# Mutating a minibinder against a Lachnospira acetyltransferase

The target is a ribosomal-protein-alanine N-acetyltransferase from Lachnospira. Its binding site combines loop residues near the N-terminus, including M1, L3, V14 and the acidic D16 and E17, with a helix bearing Y59, I62, I63 and K64.

The binder has 93 residues and starts out facing this site with its first two helices. All structures here are modeled, so every effect on binding is a prediction rather than a measurement.

Target sequence: MQLEYSIDNYILKVLDEGHADIVLDFYKRNKESFNPYETAKPENFYSTEYIALMLNAEYNAIIKGKYVRFYLFEKDKPDYVVATFSFSNIILGYTKSCNIGYKVDIAYQNRGIATKFIPICVDLVIADKNIHRFNSYVLTTNYPSLKVMEKLNWIDEGIAHKYAYLDHDWRDHKHFVYINN

Starting binder sequence: NEVERFLEEMMEAIESLKEALINGEMSREEVRDGLDFLFEMTVRRIERVYKRLNGSSNSKVSSQIRKQLDFYRDKAFENLLKQVFQAKKEKKQ

In silico complex, binder last:
């Protein structure tokens, strides 16, 4: 795996704690767009200190092969995060599986970013870790993400009942799978 | 200092790669790729410190650091394999 991948007018990057300010800006700009579909954030999440600690923890998980996270930039806007794509719960044993997550900046939503870059990031993770099974869990009311999974033709494995705690309740998610044969 | 901390984190990560190889969670090839990536990230963190101290990046210093780290990366992989072999030998007793 490399620190940077150039794709058309974009760059995918692996970041570290030195990029805390630009990552904080991404989360601040998108607070209202992201929060309805995610678990509650800690009280101090929107601070340089918290984001630096998060990036350092992610860095250590990445180098141990337990995690992957890419940040997407336009080549001419190196300080503006367009999207992020994560691969968590990496199991390299019998299943060779992980979970994918993604977030797209409000100004870039509905412009095909997720449908373009999810396959690219999946291929990078396959090349690096030979993952066989990619899981996506999408809140049943997250219609934009449901549409993305449909456009990508991921396998619909049904409802993950009460999969995650969001908005003071255990919420159902749709379970989608991509299989690398 | 920052550079010292980065080197400590790198050493901890090498230990974790060793454990992953011992436990069968990663292959030798996956551990080698992990070491290559770890050293590239460590170089980036160190170069950022030097850029901060000296203004813009110094390509001569970066090239020398990179050559030294490439050498130590290869030695670290050899040593890691030796340590894994010894750990498996001792486990069988």
């Amino acid at each position: 795996m490399q620190l940077e991948y150039s794709i058309d007018n974009y760059i995918l990057k692996v970041l570290d704690e030195g990029h805390a300010d630009i990552v904080l800006d991404f989360y601040k700009r998108n607070k209202e767009s992201f929060n309805p579909y995610e678990t509650a954030k800690p009280e101090n999440f929107y601070s340089t200190e918290y984001i630096a600690l998060m990036l350092n923890a992610e860095y250590n998980a990445i180098i141990k092969g337990k995690y992957v996270r890419f940040y997407l930039f336009e080549k001419d806007k190196p300080d503006y995060v367009v999207a992020t794509f994560s691969f968590s719960n990496i199991i390299l044993g019998y299943t060779k599986s992980c979970n994918i997550g993604y977030k797209v900046d409000i100004a870039y939503q509905n412009r095909g970013i997720a449908t373009k870059f999810i396959p690219i990031c999946v291929d990078l993770v396959i090349a690096d870790k030979n993952i066989h099974r990619f899981n996506s869990y999408v809140l049943t009311t997250n219609y934009p993400s449901l549409k993305v999974m449909e456009k990508l033709n991921w396998i619909d494995e049904g409802i993950a009942h009460k999969y995650a705690y969001l908005d003071h309740d255990w919420r159902d998610h749709k379970h989608f799978v991509y299989i690398n044969n | 200092n920052e550079v010292e901390r980065f080197l400590e984190e790198m050493m901890e990560a090498i230990e974790s790669l060793k454990e992953a190889l011992i436990n069968g969670e990663m292959s030798r090839e996956e551990v080698r790729d992990g070491l290559d990536f770890l050293f590239e990230m460590t170089v980036r963190r160190i170069e950022r410190v030097y850029k901060r101290l000296n203004g813009s990046s110094n390509s001569k210093v970066s090239s020398q650091i990179r050559k030294q780290l490439d050498f130590y990366r290869d030695k670290a992989f050899e040593n890691l394999l030796k340590q894994v072999f010894q750990a498996k030998k001792e486990k069988k007793q």

## Variant 1: A13F

Binder A13, in helix 1, rests against target I63. What A13F produces is much weaker predicted binding than the starting design. The model cannot place the variant reliably, perhaps because a phenyl ring does not fit where a methyl group sat.

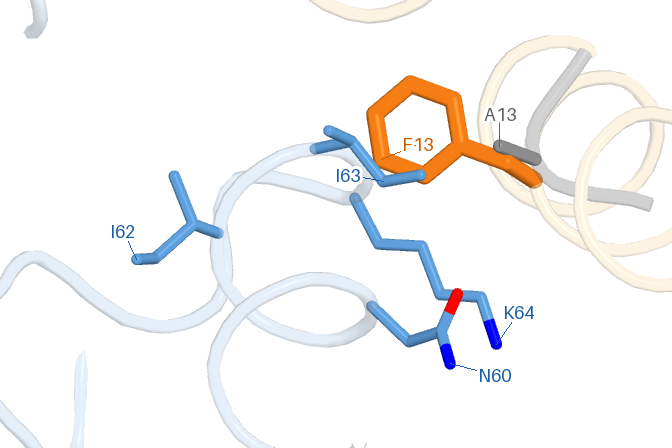
A13F overlaid on the earlier pose near target I62, I63 and K64, with the old side chain gray, the new one orange and target residues blue. In every panel, a dashed line is a polar contact in that particular model; the text counts only contacts that most of the models share.

## Variant 2: M41F/R45K

In binder helix 2, M41 lies against target Y59 and I63. Binder R45 forms a salt bridge with target E17, hydrogen-bonds to N56 and touches Y59. M41F/R45K is predicted to be a large improvement, and both mutations are carried forward.

F41 spans target L3, V14, D16 and Y59, while K45 keeps the E17 bridge and leans on D16. In helix 1, binder S16 gains a hydrogen bond to target K64, and binder L17 meets I63 and K64. The ring plausibly fills the space between the target's loops and helix, though neither mutation is tested alone.

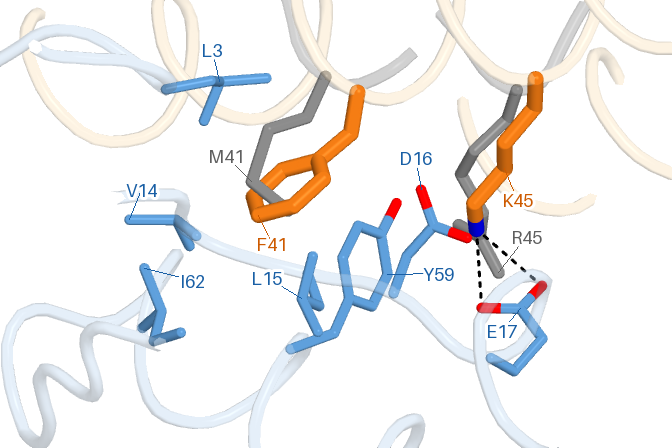
M41F/R45K with target L3, V14, D16, E17 and Y59.

## Variant 3: S16T/R44A

Binder S16 hydrogen-bonds to target K64. Binder R44, in helix 2, hydrogen-bonds to the backbone of target V14 and pairs with D16. After S16T/R44A, the binder is predicted to bind more loosely than the best design so far.

T16 only grazes target K64, and A44 only grazes L3. Losing the polar links at both positions probably explains the drop, but their shares cannot be separated.

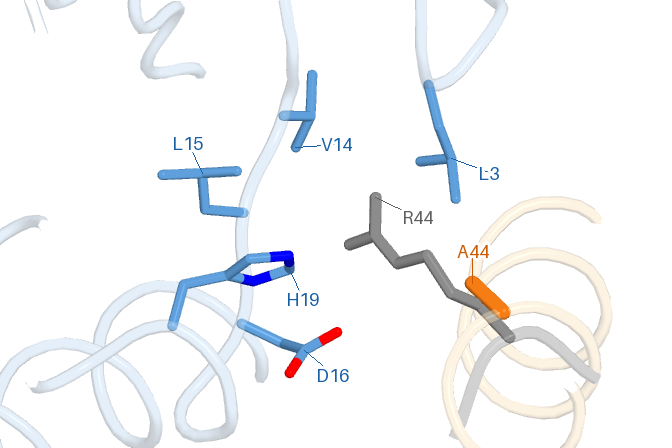
R44A with target L3, V14 and D16.

## Variant 4: K45E

Binder K45 touches target D16 and forms a salt bridge with E17. Engineered into the best design so far, K45E is predicted to loosen binding sharply. No dependable pose emerges. Glutamate would put a negative charge beside two acidic target residues, likely turning attraction into repulsion.

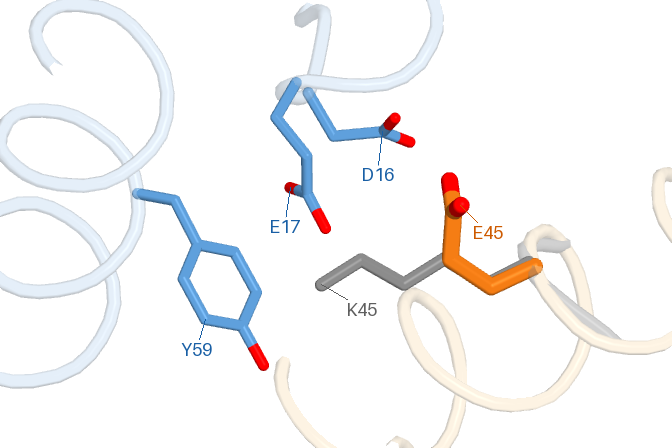
K45E overlaid on the earlier pose, with target D16, E17 and Y59.

## Variant 5: L38N

Binder L38, in helix 2, sits against target I63. Against the best design so far, L38N loses on predicted binding by a wide margin.

N38 hydrogen-bonds to target Y59 but gives up I63, and binder L17 slips off target K64. The hydrogen bond apparently cannot repay the loss of a well-fitted hydrophobic contact.

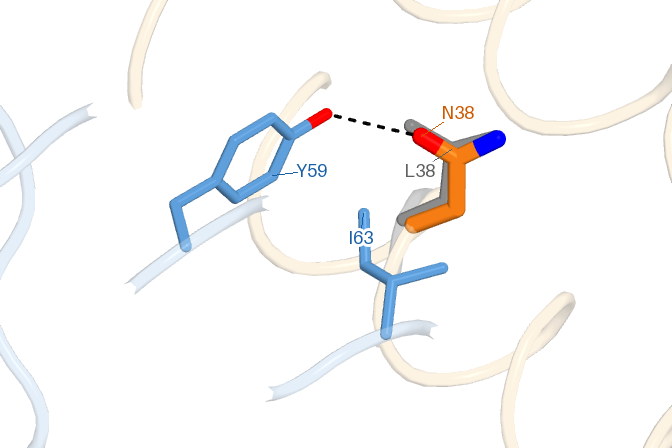
L38N with target Y59 and I63.

## Variant 6: L17G

Binder L17, in helix 1, covers target I63 and K64. After L17G, the binder is expected to show a loss in affinity relative to the best design so far.

G17 makes no lasting contact, and binder S16 and M26 both lose target K64. Glycine removes the nonpolar side chain and may also destabilize the helix, which would account for the wider loosening.

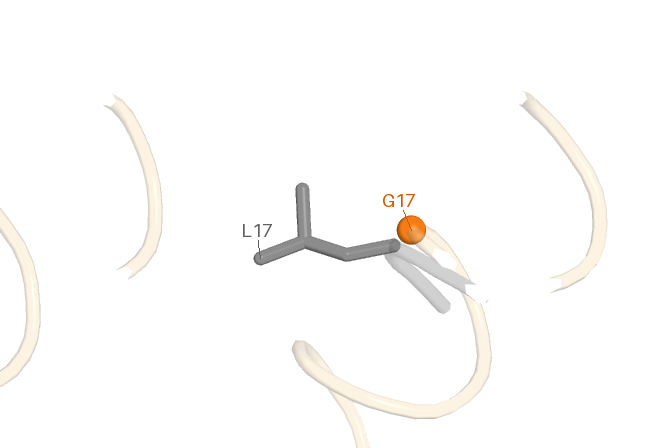
L17G with the old binder overlaid on the new pose, where no target residue is near enough to be drawn.

## Variant 7: A20N/R48K

Binder A20, in helix 1, just brushes target K64. Binder R48, in helix 2, pairs with target D16 and touches G18. What A20N/R48K produces is far weaker predicted binding.

The variant's position on the target is uncertain. Lysine keeps the charge at 48, so crowding by asparagine at 20 is one possibility, but no contacts are available to confirm it.

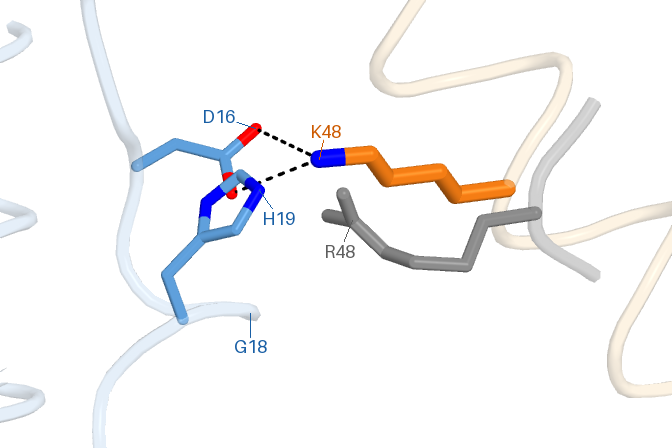
R48K with target D16, G18 and H19.

## Variant 8: F6S/L38H

Binder F6, in helix 1, lies at the edge of target E17, and binder L38 contacts target I63. F6S/L38H is likely a major setback.

The model finds no convincing complex. Histidine, like asparagine, may be too polar to replace leucine beside target I63, while serine at 6 could weaken the binder's own packing. Either could be responsible.

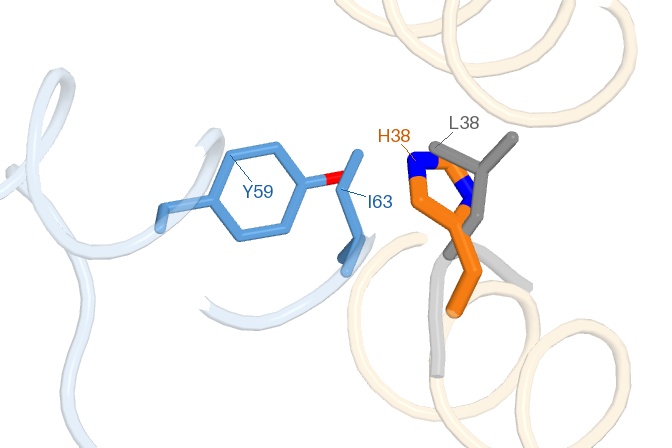
L38H with target Y59 and I63.

## Variant 9: M26F/F41Y

Binder M26, in a loop, touches target K64, and binder F41 nestles among target L3, V14, D16 and Y59. After M26F/F41Y, the binder is predicted to bind much more loosely.

Its docking cannot be trusted. The tyrosine hydroxyl may lack room or a partner in the pocket, but the rigid ring at 26 could also be at fault.

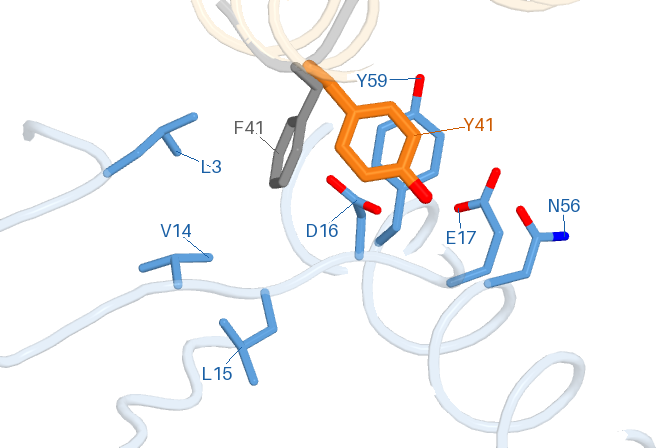
F41Y overlaid on the earlier pose, with target L3, V14, D16 and Y59.

## Variant 10: F37L

Binder F37, in helix 2, reaches target M1, L3 and I62. Engineered into the best design so far, F37L tightens predicted binding, and it joins M41F/R45K in the design carried forward.

L37 retains only target M1, and binder L17 loses target K64, so the contacts do not readily explain the gain. Binder F41 now also reaches target I62 and I63, which suggests that a smaller neighbor lets its ring settle better.

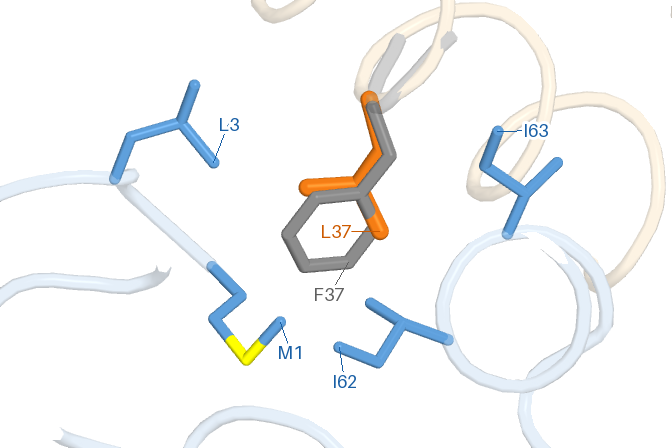
F37L with target M1, L3, I62 and I63.

## Variant 11: L38F/R44M

Binder L38 meets target I63, while binder R44 holds the target's V14 backbone and D16. Against the best design so far, L38F/R44M is expected to lose on binding.

F38 still touches target I63, but binder F41 no longer does. M44 lies along target D16 and H19 without arginine's polar bonds. Crowding by the new ring, the missing charge, or both may be the cause.

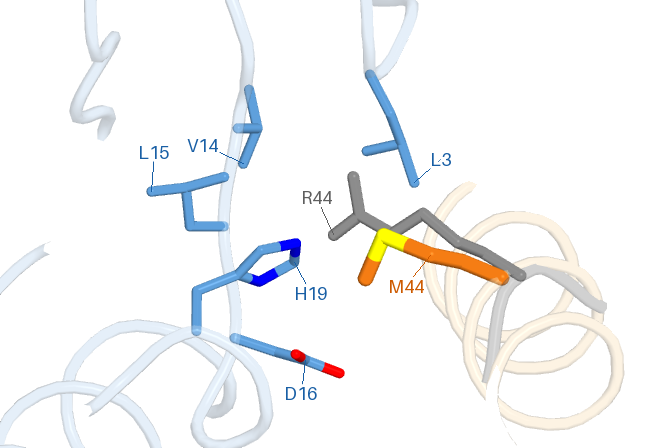
R44M with target V14, D16 and H19.

## Variant 12: E9A

Binder E9, in helix 1, sits near the like-charged target E17. After E9A, the binder is expected to show parity in affinity with the best design so far, and the mutation is not kept.

A9 has no stable contact. Binder R44 leaves target V14 and D16 to touch L3 and form a salt bridge with E4. Any repulsion at 9 seems minor, and the arginine appears able to change acidic partners.

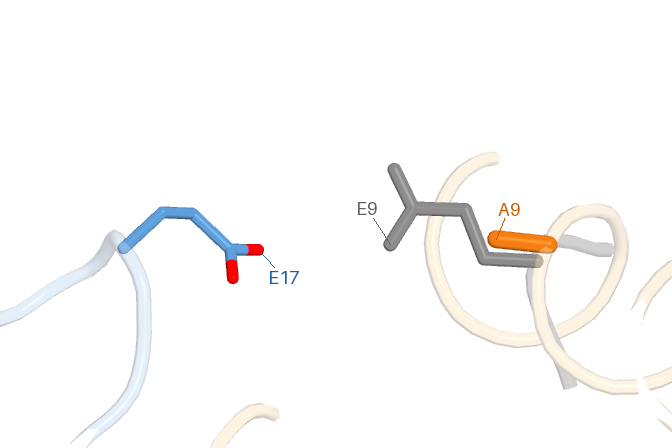
E9A with target E17.

## Variant 13: F41V

Binder F41 contacts target L3, V14, D16, Y59, I62 and I63. What F41V produces on its own is much weaker predicted binding.

V41 keeps target L3, D16 and Y59 but misses V14, I62 and I63, and binder L37 shifts from target M1 to L3. Valine is probably too short to fill the pocket, so hydrophobicity alone seems insufficient here.

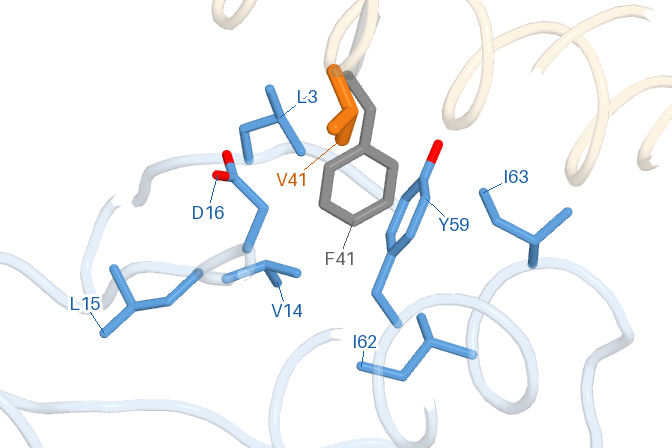
F41V with target L3, V14, D16, Y59, I62 and I63.

## Variant 14: S16D

Binder S16 hydrogen-bonds to target K64. S16D is likely a wash, and serine stays.

The aspartate only skims target K64, forming no salt bridge despite the opposite charges, and binder F41 loses target I62. The serine's hydrogen bond therefore seems to contribute little.

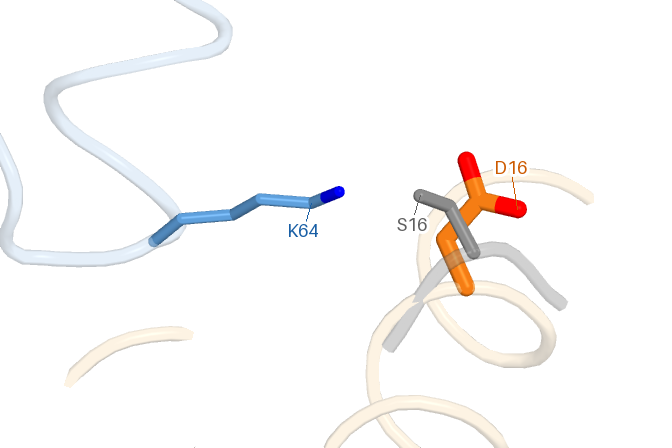
S16D with target K64.

## Variant 15: R48L

Binder R48 forms a salt bridge with target D16. After R48L, the binder is predicted to bind about as before, so the best design so far is unchanged.

L48 makes no persistent contact with the target. The lost bridge may be redundant, since binder R44 also pairs with target D16.

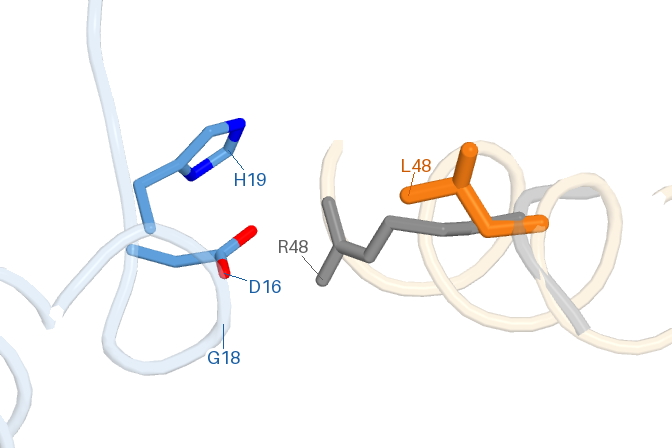
R48L with target D16, G18 and H19.

## Variant 16: R48N

The same binder arginine, paired with target D16, now becomes a short polar residue. Engineered into the best design so far, R48N roughly preserves predicted binding and is not adopted.

N48 also fails to engage the target steadily. With leucine and asparagine both tolerated, this position looks peripheral, which points tentatively toward A20N as the problem in A20N/R48K.

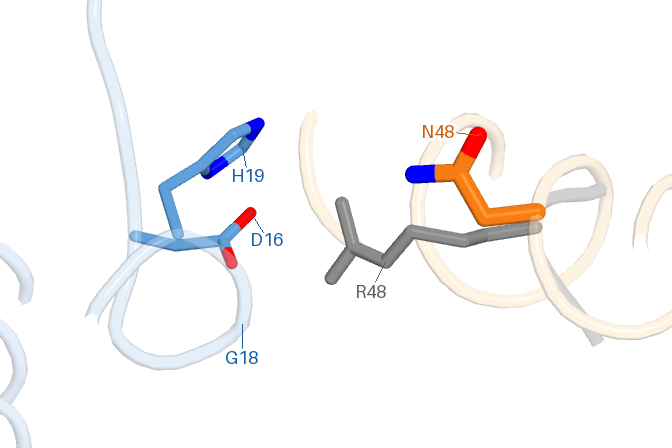
R48N with target D16, G18 and H19.

## Variant 17: E30K/R44I

Binder E30, in helix 2, touches target L92, and binder R44 bonds to the target's V14 backbone and D16. Against the best design so far, E30K/R44I loses heavily on computed binding.

K30 keeps target L92, whereas I44 scarcely reaches L3 and D16, and binder F41 loses target I62. Every replacement of R44 accompanies weaker predicted binding, suggesting that its length and charge matter, although each comes with a second mutation.

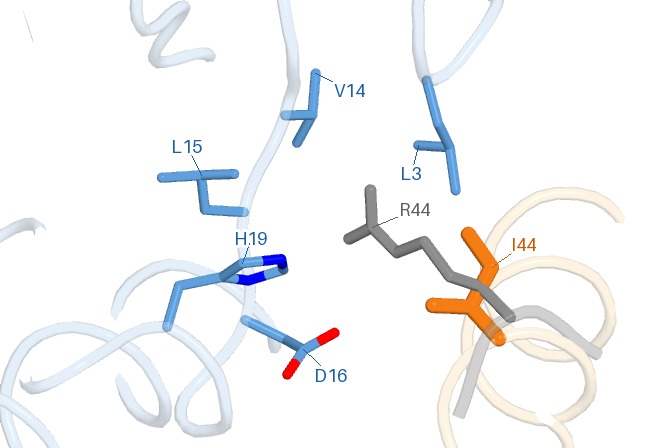
R44I with target L3, V14 and D16.

## Variant 18: L37F/F41L

Binder L37 touches target M1, and binder F41 fills the pocket between the target's loops and helix. After L37F/F41L, which moves the ring one helical turn, the binder is expected to show a loss in affinity.

F37 spreads over target M1, L3, V14, I62 and I63, while L41 retains only D16 and Y59. A ring at 37 apparently covers much of the same surface without fully substituting for one at 41.

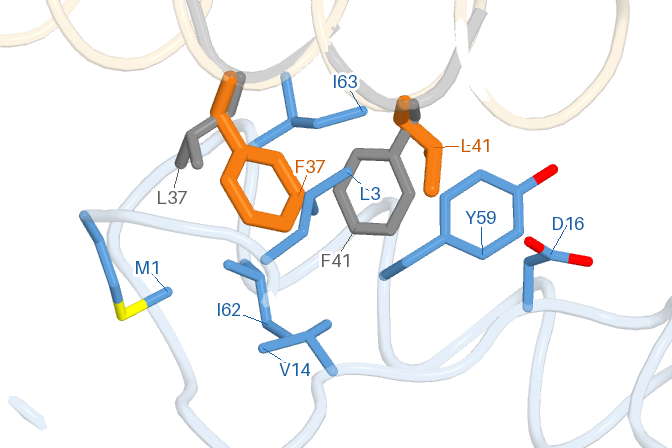
L37F/F41L with target M1, L3, V14, Y59, I62 and I63.

## The final design

The best design overall is variant 10, carrying F37L/M41F/R45K. Its modeled interface is confident, and its predicted binding is far stronger than that of the starting design.

Final binder sequence: NEVERFLEEMMEAIESLKEALINGEMSREEVRDGLDLLFEFTVRKIERVYKRLNGSSNSKVSSQIRKQLDFYRDKAFENLLKQVFQAKKEKKQ

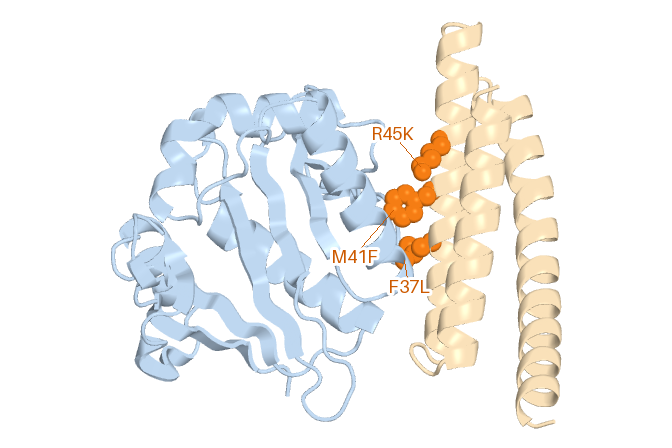
The whole final complex, with the target pale blue, the binder pale orange and the side chains that differ from the start as orange spheres.

## What this target wants from a binder

The predictions favor a hydrophobic center built around phenylalanine at binder position 41, reaching target L3, V14, Y59, I62 and I63. Around it they favor leucines: binder L37 by target M1, and binder L17 and L38 against target I63.

Along the target's acidic loop, the models favor positive charge: lysine at binder 45 facing E17 and, less certainly, arginine at 44 facing D16 and the V14 backbone. Binder positions 9, 16 and 48 appear more forgiving, each accepting a single mutation with little predicted change.

The predictions argue against a bulky ring at binder 13, glycine at 17, polar residues at 38, a smaller side chain at 41 and negative charge at 45. Tyrosine at 41 is also suspect, though it appears only alongside another mutation.